# Side-chain replacements in a minibinder against an SCP2 domain-containing protein

The target is an SCP2 domain-containing protein from a Euryarchaeota archaeon.

Target sequence: MGSIADLLDELCPEIEAQLKPNLHGIFGGVIRGYLPQAWAFKTETETVTLDVNTEGSVSLRSGGSPNPDVLVKGSFDALSAALSIRNPTNVPAGSIKATPLTSKGNMAFQFLRNRFGL

Starting binder sequence: SEEEEEELTEEEEEAIRAAAKEPLSSIAKLEKLEAELEAAGKKLSERKKKRLFRRFVRAVAREQQQ

Co-folded model of the target and the binder:
Amino acid sequence: MGSIADLLDELCPEIEAQLKPNLHGIFGGVIRGYLPQAWAFKTETETVTLDVNTEGSVSLRSGGSPNPDVLVKGSFDALSAALSIRNPTNVPAGSIKATPLTSKGNMAFQFLRNRFGL
Amino acid sequence: SEEEEEELTEEEEEAIRAAAKEPLSSIAKLEKLEAELEAAGKKLSERKKKRLFRRFVRAVAREQQQ
């Protein structure tokens, strides 16, 4: 009876705290070029969108995005395991399908996938 | 400009490989790369920064897939 939203909500402040200082570093301008991001996470019963805005703030919203940058689909069991373990080598191959839908989404996914256990 | 898209130097390639292999999150690996580049004192164009970032992200992705 848990939800993906609760697991993602735990990640948001962690990702934000690490990301925002980098917006002031050498690569800040490059990183801003990949923002904003909208990552939709979809299970059998739930769709939650994780947003990163142009200032690096990370938040959730209920439901999908009309134009997500990354779509992550899986069963509740598979996604909750991935988000809890956050180690892609422990997630069964093919149990989760992460599909970057935009070029900026593809780059962001490669950069951040392990924060989500993907 | 075509000069801003020149190949990465061997030093830059090695810095990327070393940072990507650190037992750190992707964000912390990037911070290590930034520290190495700042220590070298190099002035980097925005296009060079973009190329460095793209190569870094690919290297991190390769290390994660093993």
């Amino acid at each position: 009876m848990g939800s993906i939203a609760d697991l993602l909500d735990e990640l948001c402040p962690e990702i934000e705290a690490q990301l925002k200082p980098n917006l002031h570093g050498i690569f800040g301008g490059v990183i801003r070029g990949y923002l904003p991001q909208a990552w939709a996470f979809k299970t059998e019963t739930e769709t939650v969108t994780l947003d990163v805005n142009t200032e690096g703030s990370v938040s959730l919203r209920s439901g999908g995005s009309p134009n997500p940058d990354v779509l992550v689909k899986g069963s509740f069991d598979a996604l909750s395991a991935a988000l809890s373990i956050r180690n892609p080598t422990n997630v069964p191959a093919g149990s989760i399908k992460a599909t970057p839908l935009t070029s900026k989404g593809n780059m962001a996914f490669q950069f951040l996938r392990n924060r989500f256990g993907l | 400009s075509e000069e801003e898209e020149e190949e990465l130097t061997e030093e830059e390639e090695e810095a990327i490989r070393a940072a990507a292999k650190e037992p750190l999150s992707s964000i912390a690996k990037l911070e290590k790369l930034e520290a190495e580049l700042e220590a070298a004192g190099k002035k980097l164009s925005e296009r060079k920064k973009k190329r460095l970032f793209r190569r870094f992200v690919r290297a991190v992705a390769r290390e994660q897939q093993q």

All structures and binding outcomes described here are computed predictions, not experimental measurements.

## Mutant 1: E34D

The binder replacement E34D is computed to be strongly unfavorable. E34, in helix 2, hydrogen-bonds to the backbone of target I26 and lies against I26 and F27. The mutant cannot be placed reliably on the target, perhaps because aspartate, one methylene shorter, cannot reach that backbone.

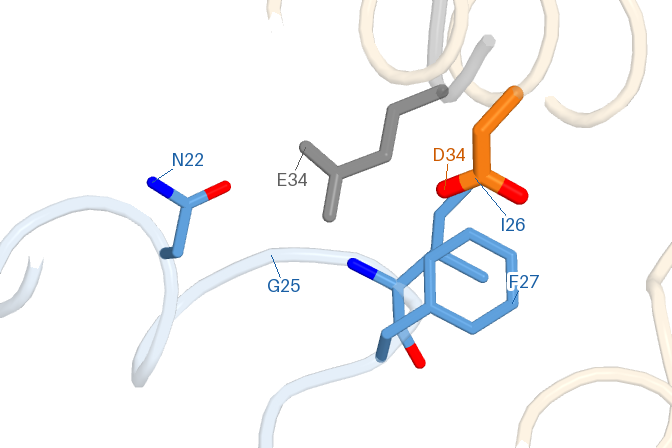
E34D overlaid on the earlier pose, with the old side chain gray, the new one orange, and target N22, G25, I26 and F27 blue. Here and below, any dashes link polar atoms that lie close in one sampled model; the text follows the consensus of the predictions, so the two can differ.

## Mutant 2: I27L

With I27L, also in helix 2, computed binding goes up. Leucine keeps isoleucine's contacts with target Q18, F111 and L112 and adds L19, so branching farther from the backbone seems to fit better. Although binder E31 and Q64 lose hydrogen bonds to target N22 and N114, respectively, this becomes the best design so far.

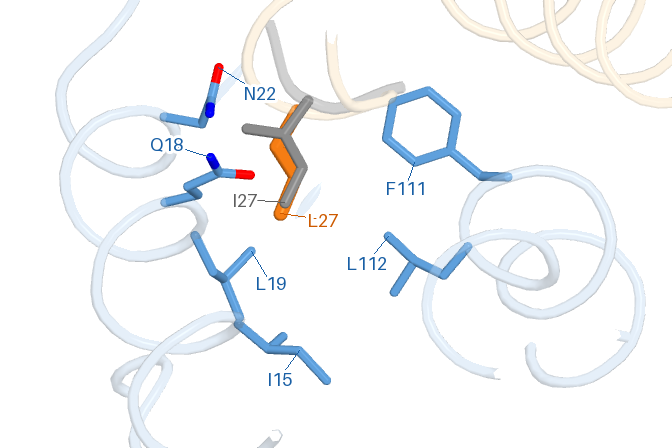
I27L among target Q18, L19, F111 and L112.

## Mutant 3: S26Y and F53I

Pairing S26Y with F53I sends computed binding sharply down. Binder S26 hydrogen-bonds to the backbone of target F111, while F53, in helix 3, nestles among target F27, V30, I31 and Y34. No dependable pose emerges. Tyrosine may crowd its site, or isoleucine may underfill the aromatic ring's space, but the effects cannot be separated.

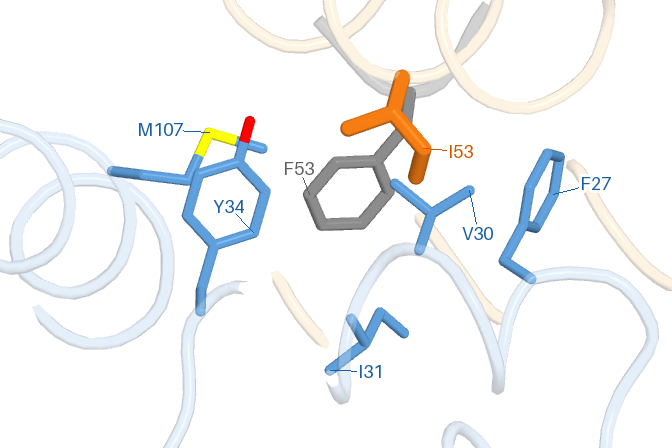
F53I beside target F27, V30, I31 and Y34.

## Mutant 4: L33M

Computed binding drops steeply with L33M in helix 2. Both leucine and methionine touch target F27, so the contacts do not explain the loss. The more flexible methionine may simply fit the ring less snugly.

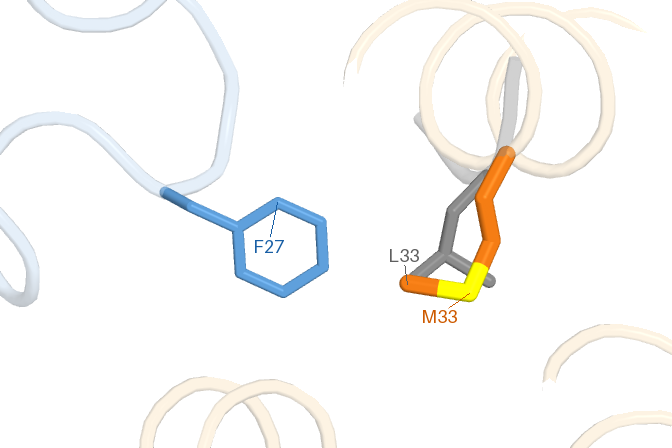
L33M next to target F27.

## Mutant 5: K49E

The charge reversal K49E, in helix 3, is computed to be highly unfavorable. Lysine rests against target I26 and F27, probably through its long hydrocarbon stem. The mutant has no reliable pose, possibly because glutamate shortens that stem and brings a charge nearer the nonpolar surface.

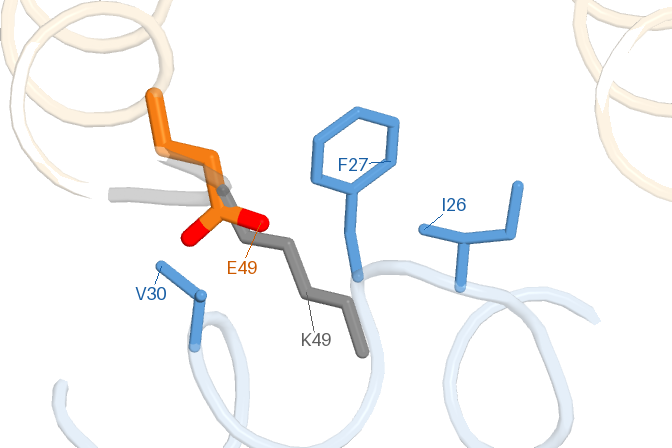
K49E overlaid on the earlier pose, with target I26, F27 and V30.

## Mutant 6: E31Q

E31Q, in helix 2, is computed to be favorable. Glutamate only grazes target Q18 and N22, and glutamine is similarly peripheral, brushing P21 and N22. Elsewhere, binder L37 gains contact with target I26. That packing or the removal of a charge may account for the gain. E31Q joins I27L in the best design so far.

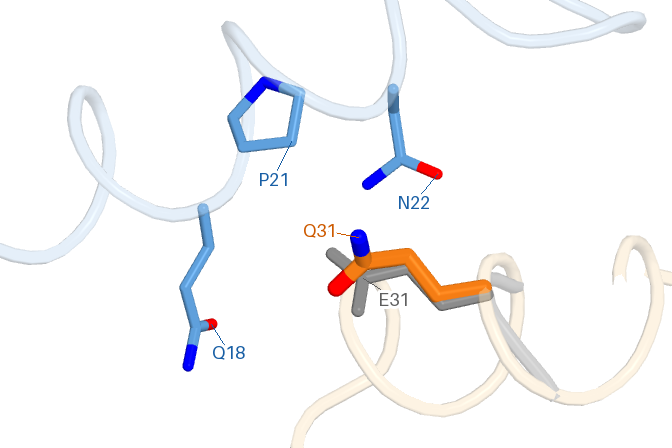
E31Q near target Q18, P21 and N22.

## Mutant 7: S26D

With S26D, computed binding goes down markedly. Aspartate still touches target F111 but lacks serine's hydrogen bond to its backbone. A likely cost is that a carboxylate now sits beside a hydrophobic residue, with no new contact to compensate.

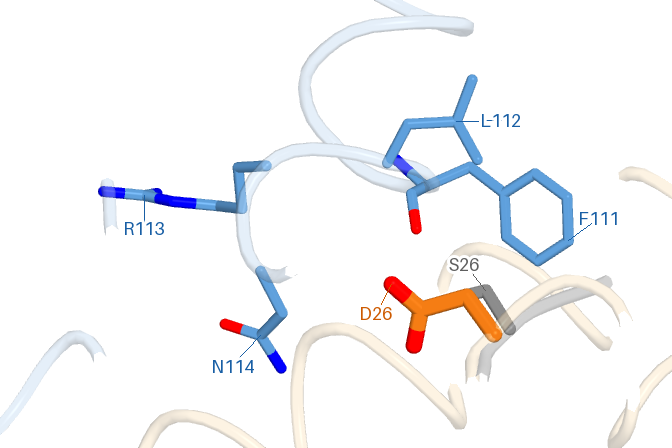
S26D with target F111, L112, R113 and N114.

## Mutant 8: L52R and Q64W

Two helix 3 replacements, L52R and Q64W, are together computed to be very unfavorable. In the best design so far, L52 contacts target F27, while Q64 touches target N114 and hydrogen-bonds to the F111 backbone. The mutant's placement is uncertain. Either arginine's charge on a nonpolar patch or tryptophan's bulk could be responsible.

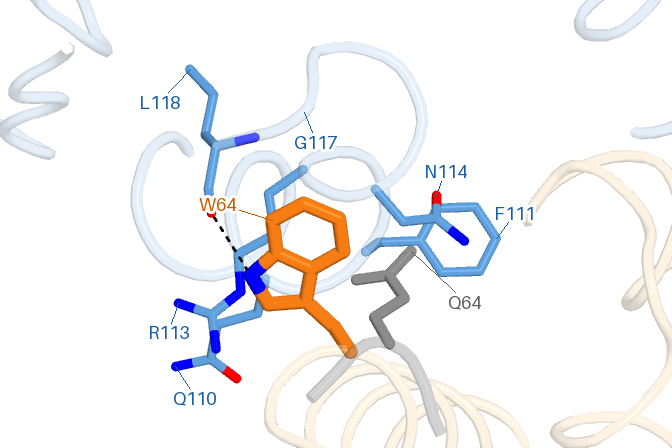
Q64W near target Q110, F111, R113 and N114.

## Mutant 9: S26P and E38K

Computed binding rises when S26P and E38K are made together in helix 2. Proline gives up serine's hydrogen bond but extends its packing from target F111 to L112 and R115. Binder Q64 also gains hydrogen bonds to the backbone of target Q110 and N114. Position 38 only skims target I26 before and after, so the contacts point toward proline, though neither replacement is tested alone. Both are carried forward.

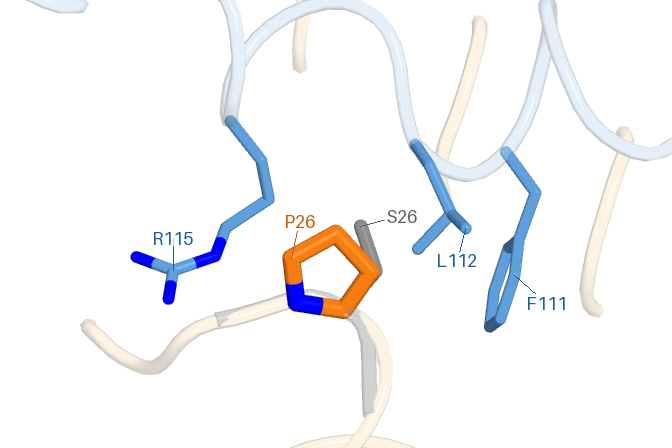
S26P against target F111, L112 and R115.

## Mutant 10: Q64D

Q64D lowers computed binding. Glutamine hydrogen-bonds to the backbone of target Q110 and N114 and to the N114 side chain. Aspartate stays against N114 but makes none of these bonds, presumably because it is shorter and has no amide hydrogens to donate.

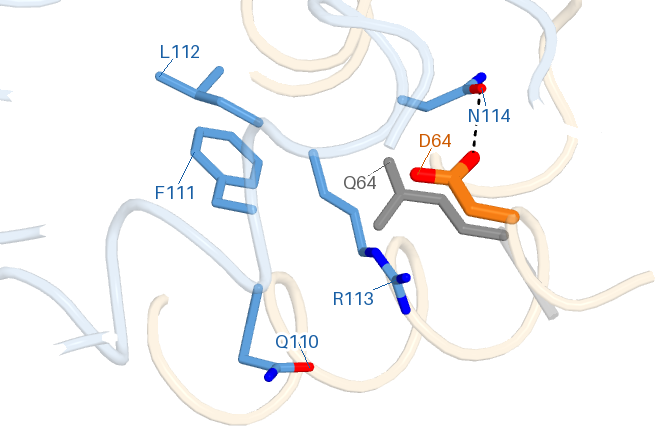
Q64D beside target Q110 through N114.

## Mutant 11: L33V

A large fall in computed binding follows L33V. Valine still meets target F27, but binder P26 and L27 lose target L112, and K49 loses F27. New contacts from binder F53 to target F111 and from V57 to Q110 do not compensate. Taken with L33M, this suggests that leucine's particular shape helps seat the binder.

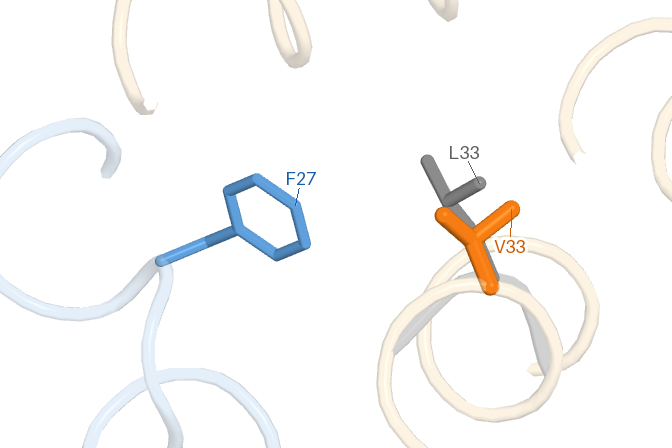
L33V alongside target F27.

## Mutant 12: L27V and Q64T

The combination of L27V and Q64T is computed to be strongly unfavorable. Valine keeps target Q18 but loses L19, F111 and L112, while threonine touches target N114 without glutamine's hydrogen bonds. Binder S25, L37 and V60 also lose interactions with target Q18, I26 and F111, respectively. Both new side chains may be too short, though their separate costs are unknown.

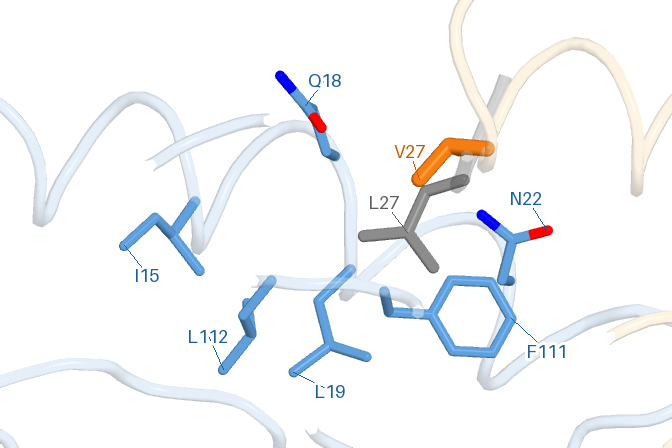
L27V amid target Q18, L19, F111 and L112.

## Mutant 13: L44Y and Q64E

Computed binding goes down with L44Y and Q64E. Binder L44, in a loop, hardly reaches target I26, and tyrosine finds no steady partner. Glutamate retains a hydrogen bond to target N114 but loses those to the backbone, plausibly for want of a donor. Binder V57 gains target Q110, while L27 loses F111 and K49 loses F27. Either replacement may contribute.

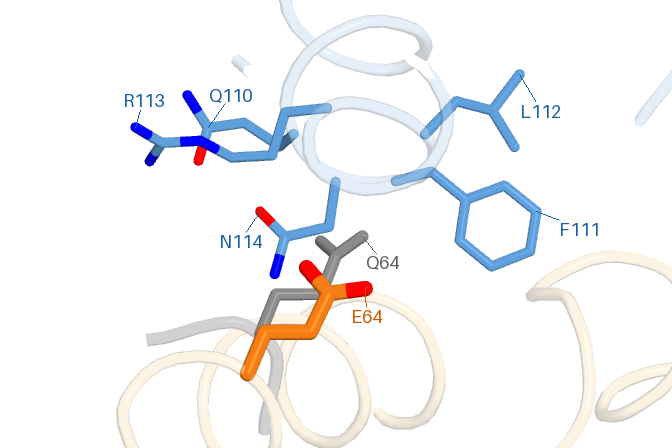
Q64E near target Q110 through N114.

## Mutant 14: P26L

P26L cuts computed binding substantially. Proline lies against target F111, L112 and R115, whereas leucine meets N114, with a hydrogen bond from its own backbone. Binder L27 loses target L112, and F56 and V57 lose F111, although V57 gains Q110. The larger side chain appears to displace the binder from this hydrophobic patch.

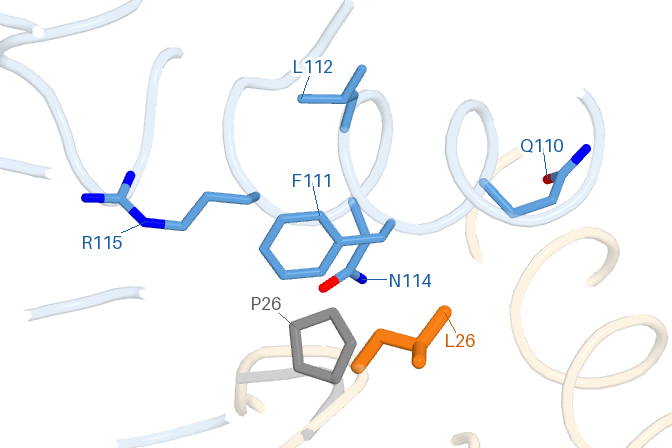
P26L with target F111, L112, N114 and R115.

## Mutant 15: S1D and E34L

Together, S1D and E34L are computed to be highly unfavorable. Binder S1 has no stable target contact, while E34 lies against target G25 and I26 and hydrogen-bonds to the I26 backbone. No trustworthy pose is found. Leucine's side chain cannot make that bond, so E34L is the likelier cause, in keeping with E34D, but S1D cannot be excluded.

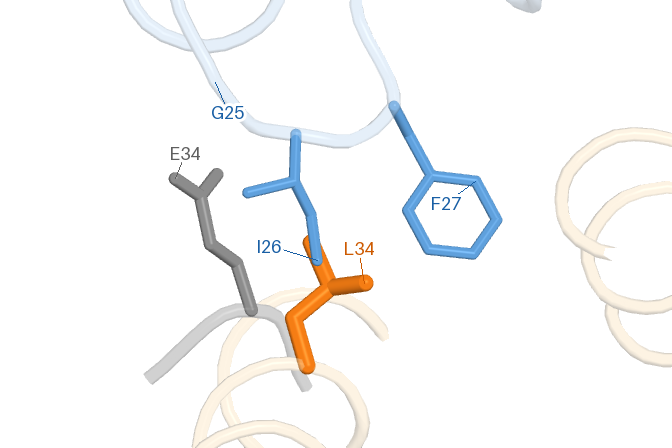
E34L beside target G25, I26 and F27.

## Mutant 16: L52F and V60Y

When helix 3 receives L52F and V60Y, computed binding falls sharply. Position 52 keeps its contact with target F27, and position 60 keeps target F111 while adding Q110, which binder V57 also gains. However, binder P26 and L27 lose target L112, and L27 loses F111. One or both rings may lever helix 2 away.

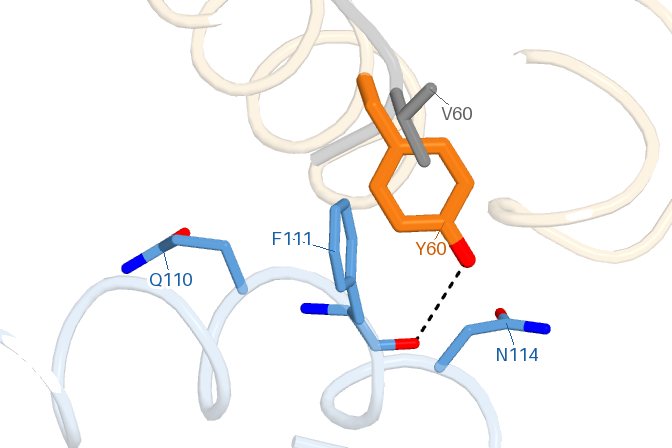
V60Y near target Q110, F111 and N114.

## Mutant 17: K49N and F53V

K49N with F53V is computed to be very unfavorable. The original side chains together cover target I26, F27, V30, I31 and Y34, and the mutant has no well-defined binding position. Both replacements reduce nonpolar surface, which probably leaves this patch poorly covered, but neither is isolated.

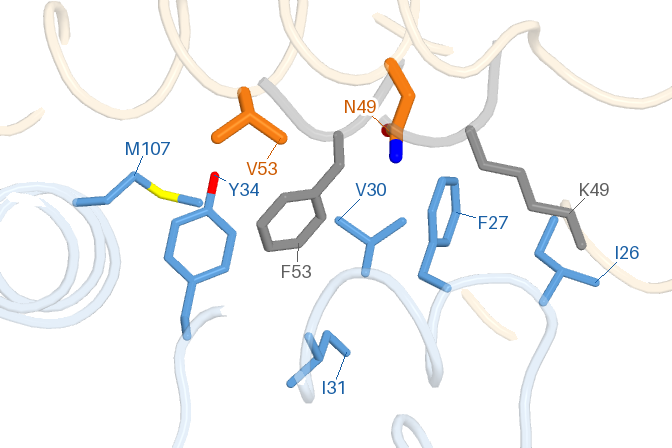
F53V and K49N overlaid on the earlier pose, with target I26, F27, V30, I31 and Y34.

## Mutant 18: V57F

With V57F in helix 3, computed binding goes far down. Phenylalanine keeps valine's contacts with target M107 and F111 and adds Q110. Meanwhile, binder P26 and L27 lose target L112, and binder F56 loses F111. The ring seems to act as a wedge, gaining contact locally at its neighbors' expense.

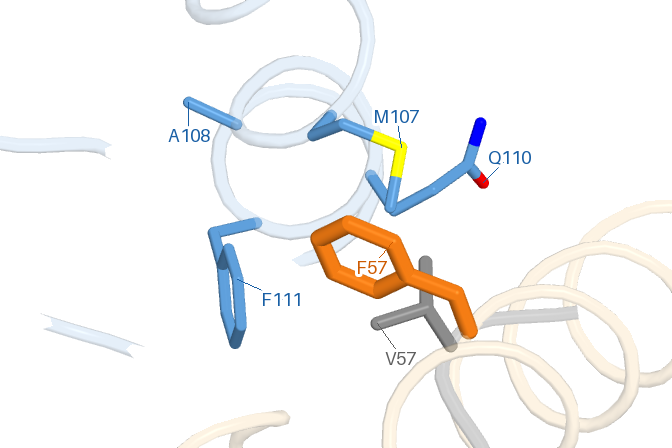
V57F among target M107, A108, Q110 and F111.

## What the target wants from a binder

The best design overall is mutant 9, which carries S26P, I27L, E31Q and E38K. Its computed binding is far above that of the starting design, and its interface is predicted with confidence.

Final binder sequence: SEEEEEELTEEEEEAIRAAAKEPLSPLAKLQKLEAELKAAGKKLSERKKKRLFRRFVRAVAREQQQ

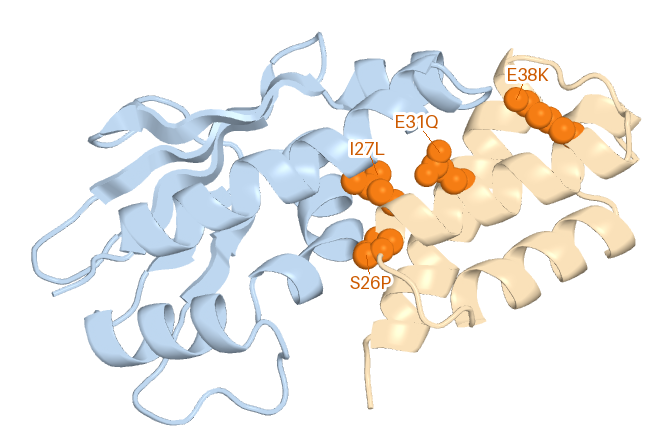
The final complex, with the target pale blue, the binder pale orange, and side chains that differ from the start as orange spheres.

The predictions favor closely fitted nonpolar side chains on two target patches. Around target F27, the binder uses L30, L33, L37, L52, F53 and K49, with leucine preferred at 33 and lysine over glutamate at 49. Around target F111 and L112, the favored arrangement has proline at 26, leucine at 27, F56, and compact valines at 57 and 60. Two long polar side chains add hydrogen bonds to the target backbone: glutamate at 34 and glutamine at 64. At the rim, neutral glutamine is preferred to glutamate at 31.

The predictions disfavor shortening binder residues 34 and 64, placing a negative charge at 26, 49 or 64, and adding bulk at 26 or 57. Smaller residues at 27 and 53 and larger ones at 52 and 60 also fare poorly, though only in paired replacements. An added contact appears to help only when the packing on both patches survives.